Biochemist: The target is the HTH iclR-type domain-containing protein from Caulobacter, and the binder is a designed miniprotein.
Target sequence: MDVRSTLARHHLDVGADYVLRSAGLLSSVFDGDILRGLVFLTALRLSEHAPQDACGERPVRLTAIARSLGLPIETTRRHLLKLQRDGFTLRAAGGGVIARIPERPDIAEAMAANSANLARLSATLELAPAG
Starting binder, our first template: DDSEKISPEEFEDIEKSFREFLEELFEILEEGVEKGLSEKEVMKKVSKKASKFKKKFPKHGSFIKILIKFSKGFAAAIYKKLRR

The two are predicted to dock like this:
């Protein structure tokens, strides 16, 4: 068996494990509504790269979230409304969505588990030494 | 809406089918390298298998589509490395 082929297969398997474990954590937090969990995580991820507004927040556009996930805009809006009702998001003063992590032990535990899950993925993929 | 929720049993079925799809995907990549196929030709074959995977779970098409998007990104990156 070719060494490159074996390594590529391993990377694919580890990537699949990460995705499935993360989906499982989202399912536990969002009572099986994995898409709503993915909408929330996408808002969080996109905010890391969004410009700061005058209030120091990093709001994200609904359309950017929908585009990133490949979801219809109306599906994304519906999930964002539920997320807002449940305290996961806020509306920015100047427009856009601000992702908030509610102060709940189950969410804190899920976030810690997902951080460990990400650490396993990173360690296995062995990115360039600059990383 | 409760129709968008994925039960534990459904999730296990999706996980099993997703791993089977990934096995088929990797076989396509290996065959593509062996035959010298272009990335475009390989990704067309990947897309065809992805469509069959999606049809297995019509209730959860949006979630499956996200899994497929992930898989296609990985497949393209892997194929570039395997060809070199």
How should I read the outcomes?

Structural biologist: As computed, not measured: a structure prediction model's view of the interface, with no assay, supplies the poses and decides whether each variant ranks above or below the template.

Biochemist: Trial 1 is E23Q plus L67R. On the binder's first helix, E23 forms a salt bridge with the target's R9, with D13's like charge nearby. L67, on the third helix, only grazes the target's V19. Is predicted binding preserved in the double variant?

Structural biologist: No, it's greatly reduced, and the template stays. Neither new side chain is placed reliably, so contacts can't explain the drop. One inference is that R67 brings charge to a nonpolar patch around V19, but E23Q could contribute too.

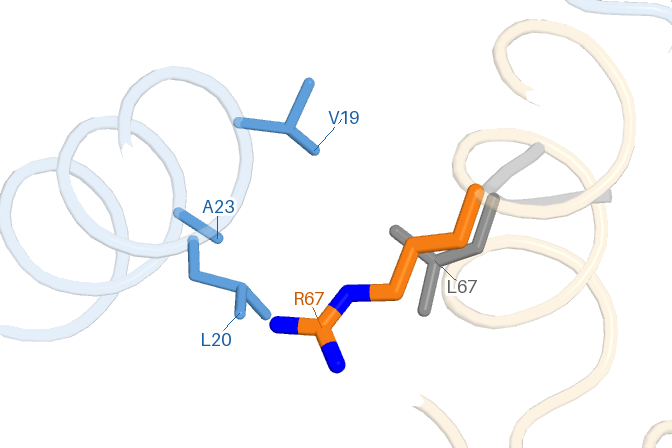
L67R on the binder, with the old side chain gray, the new one orange, and the target's V19, L20 and A23 blue. Here and below, any dashes link polar atoms that lie close in one sampled model; the discussion ignores those that don't recur across predictions.

Biochemist: Trial 2 is E30T plus R84I. E30, late in the first helix, lightly touches the target's S5; R84, at the binder's C-terminal end, makes a backbone hydrogen bond to the target's R4. Would you expect the pair to loosen the hold?

Structural biologist: No, the predicted hold is about unchanged, so the template stays. T30 rests against S5, while I84 has no steady contact. Probably the R84 bond mattered little, or the gain at S5 offset its loss.

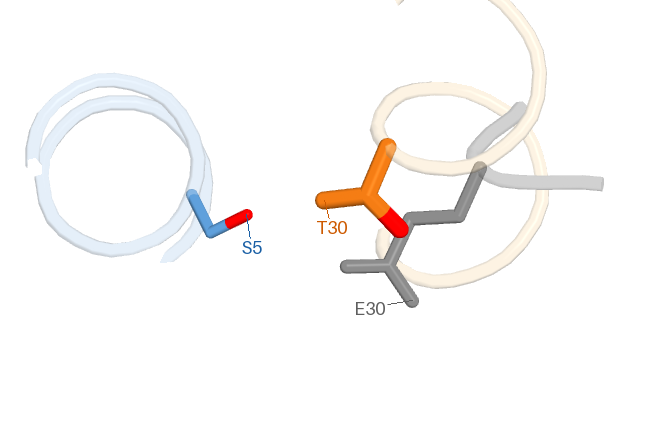
E30T on the binder, beside the target's S5.

Biochemist: Trial 3 is K5I plus I6V, in the loop before the first helix. K5 has a salt bridge with the target's D31 and lies against G32 and D33; I6 pairs backbone to backbone with G32. Is this variant predicted to be worse than the template?

Structural biologist: No, it is better, and both substitutions are carried forward. I5 still covers G32 and D33 without the salt bridge. V6 keeps the backbone pairing and reaches the target's I34, while the binder's E4 leaves D33, R78 and H79 for L35. The likely reason is more nonpolar contact, though the two changes can't be separated.

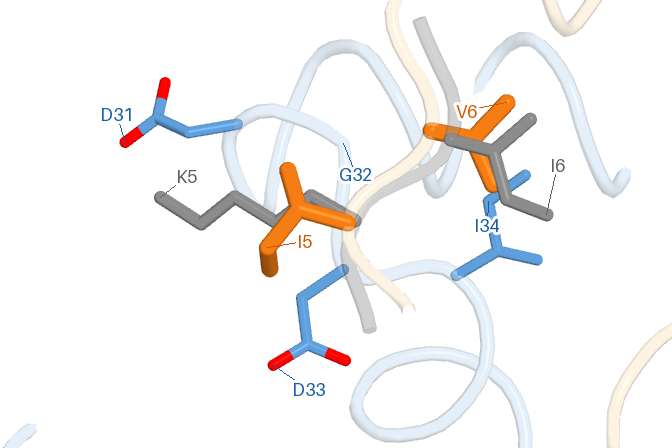
K5I and I6V on the binder, beside the target's D31, G32, D33 and I34.

Biochemist: Trial 4 is E4D plus R19M. In the template, loop residue E4 now touches the target's L35. R19, on the first helix, has a salt bridge with D17 and lies along L20. Does the pair impair predicted binding?

Structural biologist: Yes, badly, so the template stays. D4 sits by H79, hydrogen-bonded to it, but also near D33's like charge. M19 covers A16 and L20 without an ionic partner for D17. I suspect the lost charge pairing, but the trial doesn't isolate it.

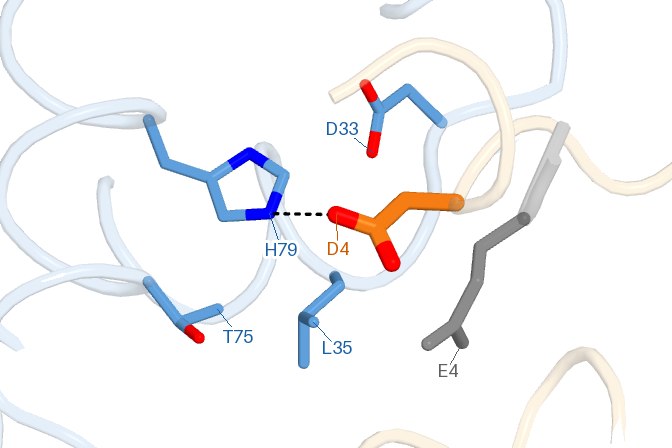
E4D on the binder, beside the target's D33, L35, T75 and H79.

Biochemist: Trial 5 is L22M plus K81Q. L22, on the first helix, lies against the target's L12 and A16; K81, near the end of the third, makes a backbone hydrogen bond to R4. Does the pair hurt predicted binding?

Structural biologist: No, it helps, and both changes join the template. M22 keeps the same two neighbors, and Q81 merely skims H11 and P129. The contacts don't explain the gain. Removing a positive charge near R4 may help, but that is a guess.

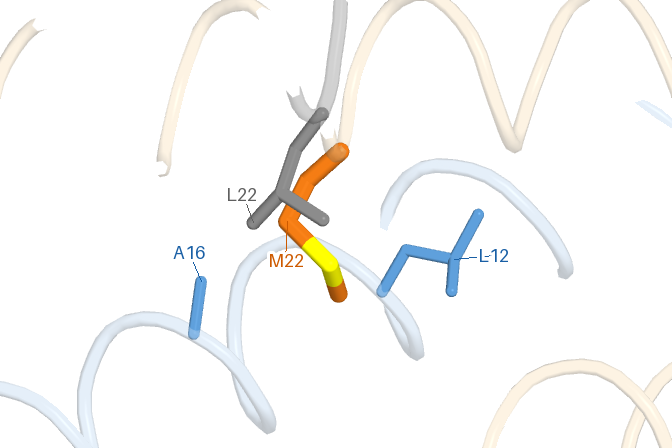
L22M on the binder, beside the target's L12 and A16.

Biochemist: Trial 6 is V6L plus L67Y. V6 has its backbone pairing with G32 and touches I34; L67 still only grazes V19. Is the variant a stronger binder by prediction?

Structural biologist: No, it's weaker, and the template stays. L6 keeps V6's contacts, and Y67 spreads over V19, A23, I34 and L38. But the binder's F63 leaves A23, E4 leaves L35, and K69 loses a hydrogen bond to the backbone of S68. Perhaps the bulky Y67 displaces its neighbors.

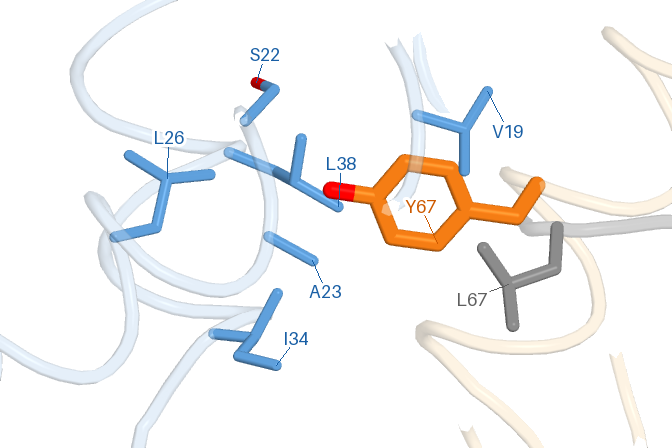
L67Y on the binder, beside the target's V19, S22, A23, L26, I34 and L38.

Biochemist: Trial 7 is E4R plus F63L. E4 touches L35; F63, on the third helix, fills a nonpolar site formed by the target's A23, I34 and L38. Is predicted binding preserved?

Structural biologist: Yes, essentially, so the template is kept. R4 gains a salt bridge with D33 and contact with H79, but sits near R36's like charge. L63 holds only I34. The new charge pairing may offset the lost nonpolar contact.

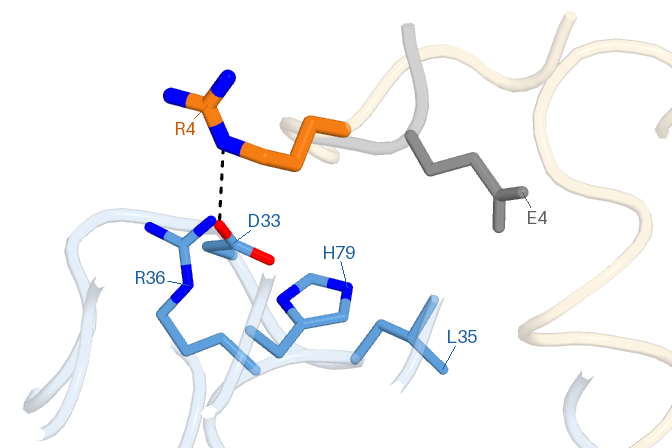
E4R on the binder, beside the target's D33, L35, R36 and H79.

Biochemist: Trial 8 is E4W plus F26M. E4 touches L35, and F26, on the first helix, covers A8, R9 and L12. Would you expect this to loosen the hold?

Structural biologist: Yes, the model loosens it severely, and the template stays. Yet W4 still meets L35, M26 keeps all three neighbors, and the binder's R19 and E30 even gain salt bridges with D13 and R9. The contacts don't explain this result.

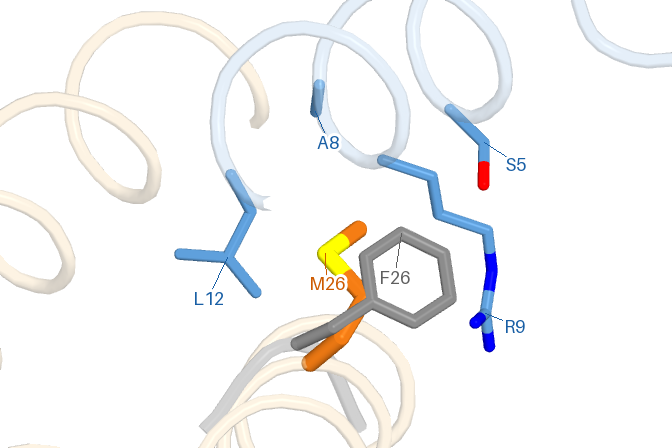
F26M on the binder, beside the target's S5, A8, R9 and L12.

Biochemist: Trial 9 is F26H plus V33F. F26 has the same three neighbors; V33, at the end of the first helix, has no steady contact. Is the variant predicted to be worse than the template?

Structural biologist: No, it is about equivalent, so the template doesn't change. H26 keeps those neighbors and hydrogen-bonds to the backbone of S5, while F33 reaches M1 and R4. Histidine is also a flat aromatic ring, which probably lets it stand in for phenylalanine.

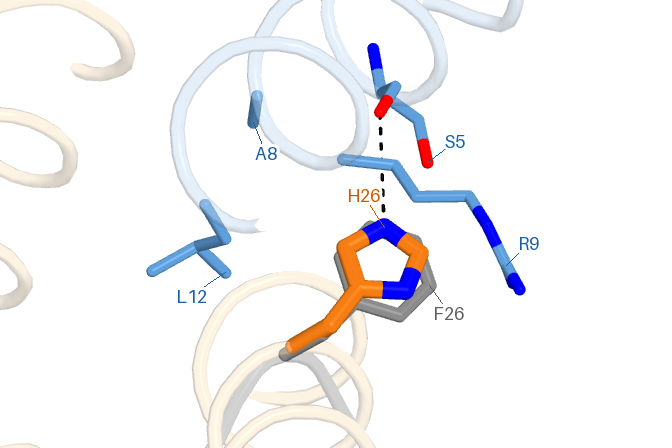
F26H on the binder, beside the target's S5, A8, R9 and L12.

Biochemist: Trial 10 is R19K plus F26P. R19 pairs with D17 and lies along L20; F26 covers A8, R9 and L12. Does this impair predicted binding?

Structural biologist: No, binding is left about intact, and the template stays. K19 keeps both of R19's contacts, plausibly because it carries the same charge. P26 loses A8, and the E23 salt bridge with R9 disappears, while L25 and E30 pick up L12 and S5. Proline usually disrupts helices, so I'd treat its tolerance here cautiously.

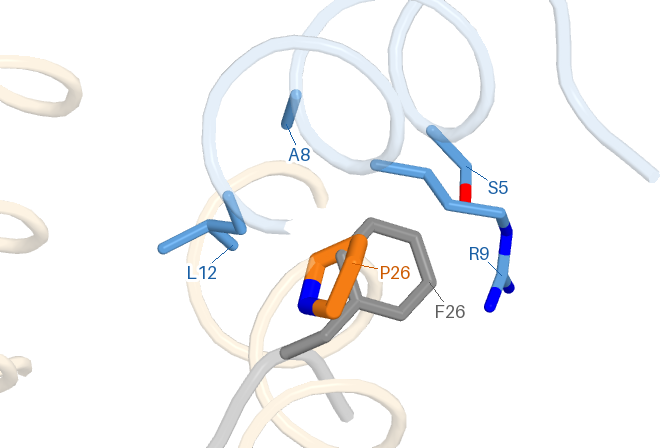
F26P on the binder, beside the target's S5, A8, R9 and L12.

Biochemist: Trial 11 is S62T plus I78M, both on the third helix. S62 touches L35; the binder's I78 lies against A8, H11 and L12. Does the pair hurt predicted binding?

Structural biologist: Yes, it does, so the template stays. T62 keeps L35, but M78 loses L12. Elsewhere, I66 leaves L69 and F74 leaves G15. The likely reason is that flexible methionine fills this nonpolar site less well than isoleucine.

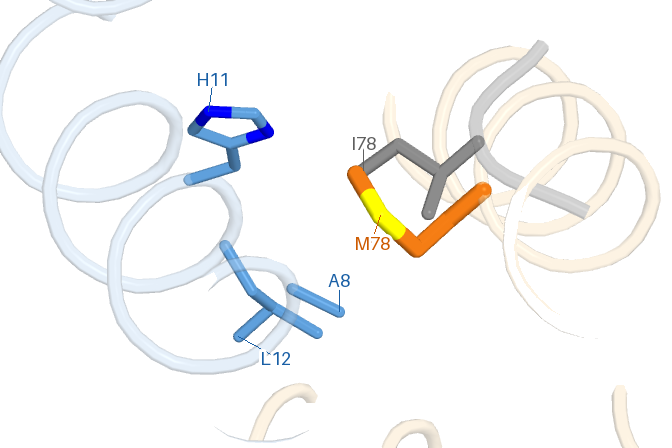
I78M on the binder, beside the target's A8, H11 and L12.

Biochemist: Trial 12 is E30D plus F70K. E30 now hydrogen-bonds to S5; F70, on the third helix, covers G15, Y18 and V19. Is the variant a stronger binder by prediction?

Structural biologist: No, it binds about as well, and the template is kept. D30 retains the hydrogen bond. K70 only brushes V19, though F74 shifts from L12 to V19, which may partly compensate.

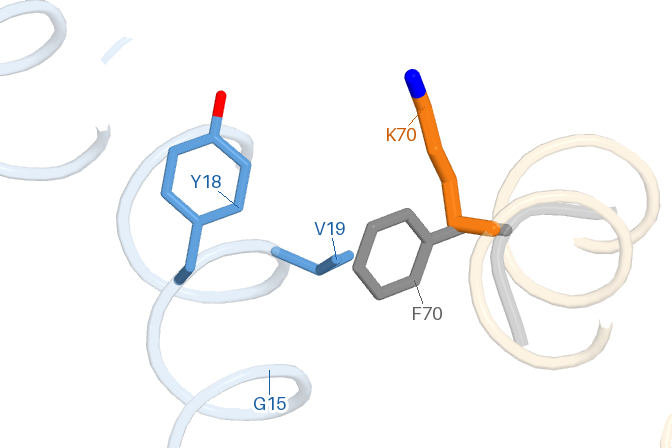
F70K on the binder, beside the target's G15, Y18 and V19.

Biochemist: Trial 13 is R19F plus L25W, both on the first helix. R19 has its D17 salt bridge and L20 contact; L25 has no steady contact. Is predicted binding preserved?

Structural biologist: No, it's sharply reduced, so the template stays. F19 covers A16 and L20, and W25 reaches L12, but D17 loses its partner. That loss is the likely reason, since lysine at 19 kept the charge and was tolerated. W25 may also contribute.

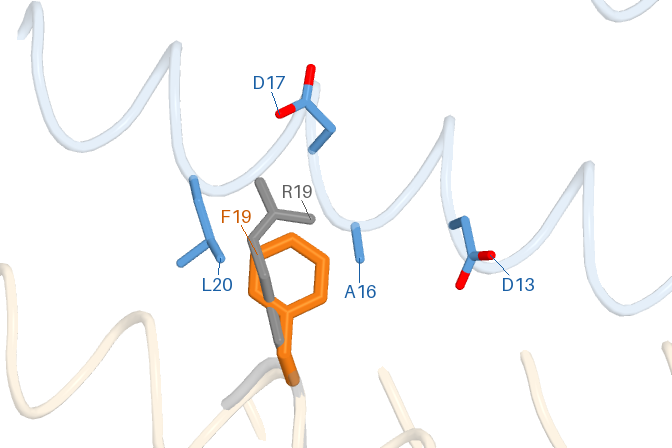
R19F on the binder, beside the target's D13, A16, D17 and L20.

Biochemist: Trial 14 is F18W plus E30V, again on the first helix. F18 lies against A16 and L20; E30 hydrogen-bonds to S5. Would you expect the hold to loosen?

Structural biologist: Yes, it loosens in the model, and the template stays. W18 adds V19, but M22 loses A16, F70 loses G15, and V30 has no steady contact. Valine's side chain can't hydrogen-bond to S5, which may be part of the cost; tryptophan's bulk may be another.

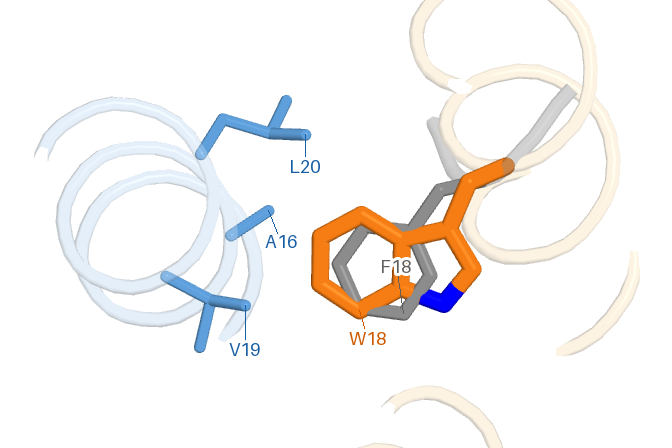
F18W on the binder, beside the target's A16, V19 and L20.

Biochemist: Trial 15 is F63K plus F70T, on the third helix. F63 touches A23, I34 and L38; F70 touches G15, Y18 and V19. Is the variant predicted to be worse than the template?

Structural biologist: Yes, far worse, so the template stays. Neither new side chain has a dependable placement, so there are no contacts to interpret. Lysine's charge in F63's nonpolar site is a reasonable suspect, but F70T could share the blame.

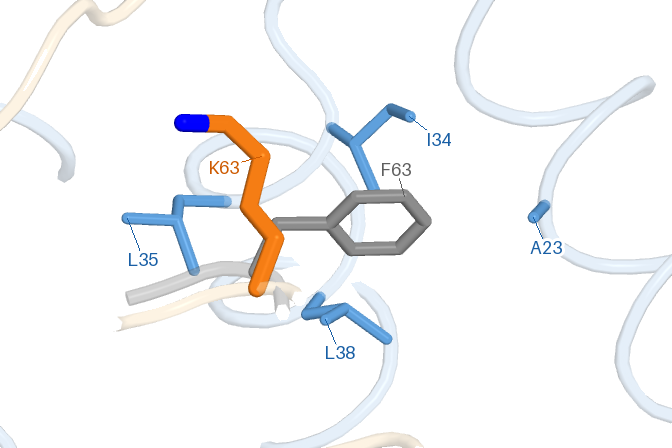
F63K on the binder, beside the target's A23, I34, L35 and L38.

Biochemist: Trial 16 is E15I plus I78Y. E15, on the first helix, lies along L20; the binder's I78 covers A8, H11 and L12. Does the pair impair predicted binding?

Structural biologist: Yes, severely, and the template stays. I15 keeps L20, but Y78 holds only A8. Tyrosine is probably too large, and its hydroxyl too polar, for this site, though E15I isn't ruled out.

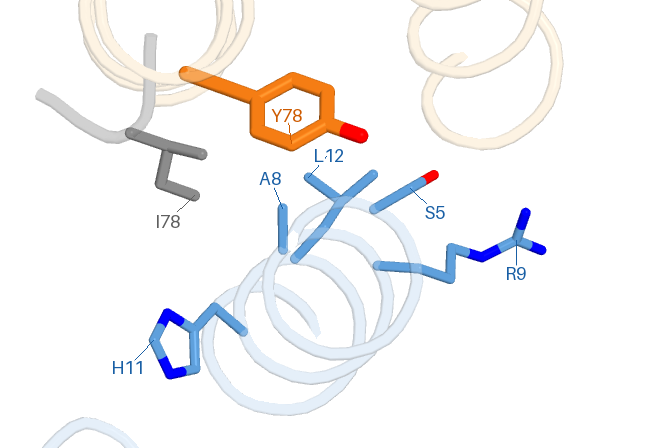
I78Y on the binder, beside the target's S5, A8, R9, H11 and L12.

Biochemist: Which design ends up best?

Structural biologist: The template from trial 5, carrying K5I, I6V, L22M and K81Q. It is predicted to be far better than the starting binder.
Final binder: DDSEIVSPEEFEDIEKSFREFMEELFEILEEGVEKGLSEKEVMKKVSKKASKFKKKFPKHGSFIKILIKFSKGFAAAIYKQLRR

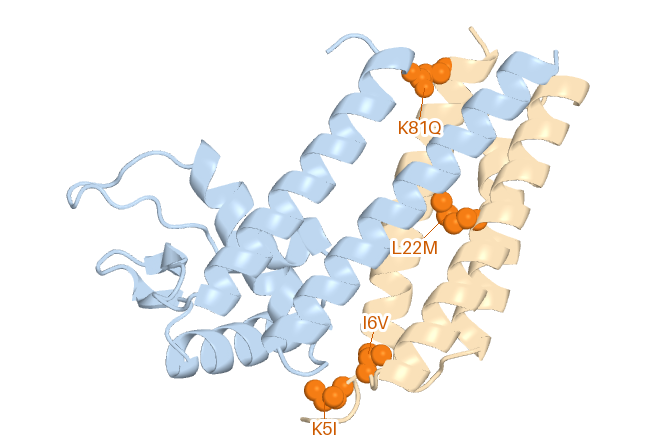
The whole final complex, with the target pale blue, the binder pale orange, and the side chains that differ from the start shown as orange spheres.

Biochemist: So what does this target want from a binder?

Structural biologist: The predictions favor a nonpolar face with a few well-placed charges. In the loop, I5 and V6 suit the G32 to I34 stretch, with V6 also pairing through its backbone. On the first helix, F18 and M22 cover L12, A16 and L20, and position 19 appears to need a positive charge for D17: lysine was tolerated, while methionine and phenylalanine each appeared in much poorer variants. Position 30 seems to prefer a side chain that can meet S5.

On the third helix, F63 wants to stay nonpolar against A23, I34 and L38; leucine was tolerated there. I78 suits A8, H11 and L12 better than methionine or tyrosine appeared to. Position 26 is more forgiving: histidine and proline passed, though methionine came with a steep loss beside E4W. F70 is less clear, since lysine passed but threonine sat in a failed pair.

I'd avoid charge or extra bulk at 67, and avoid leaving D17 unpaired. Most changes came in pairs, so these are leads to test singly, not settled rules.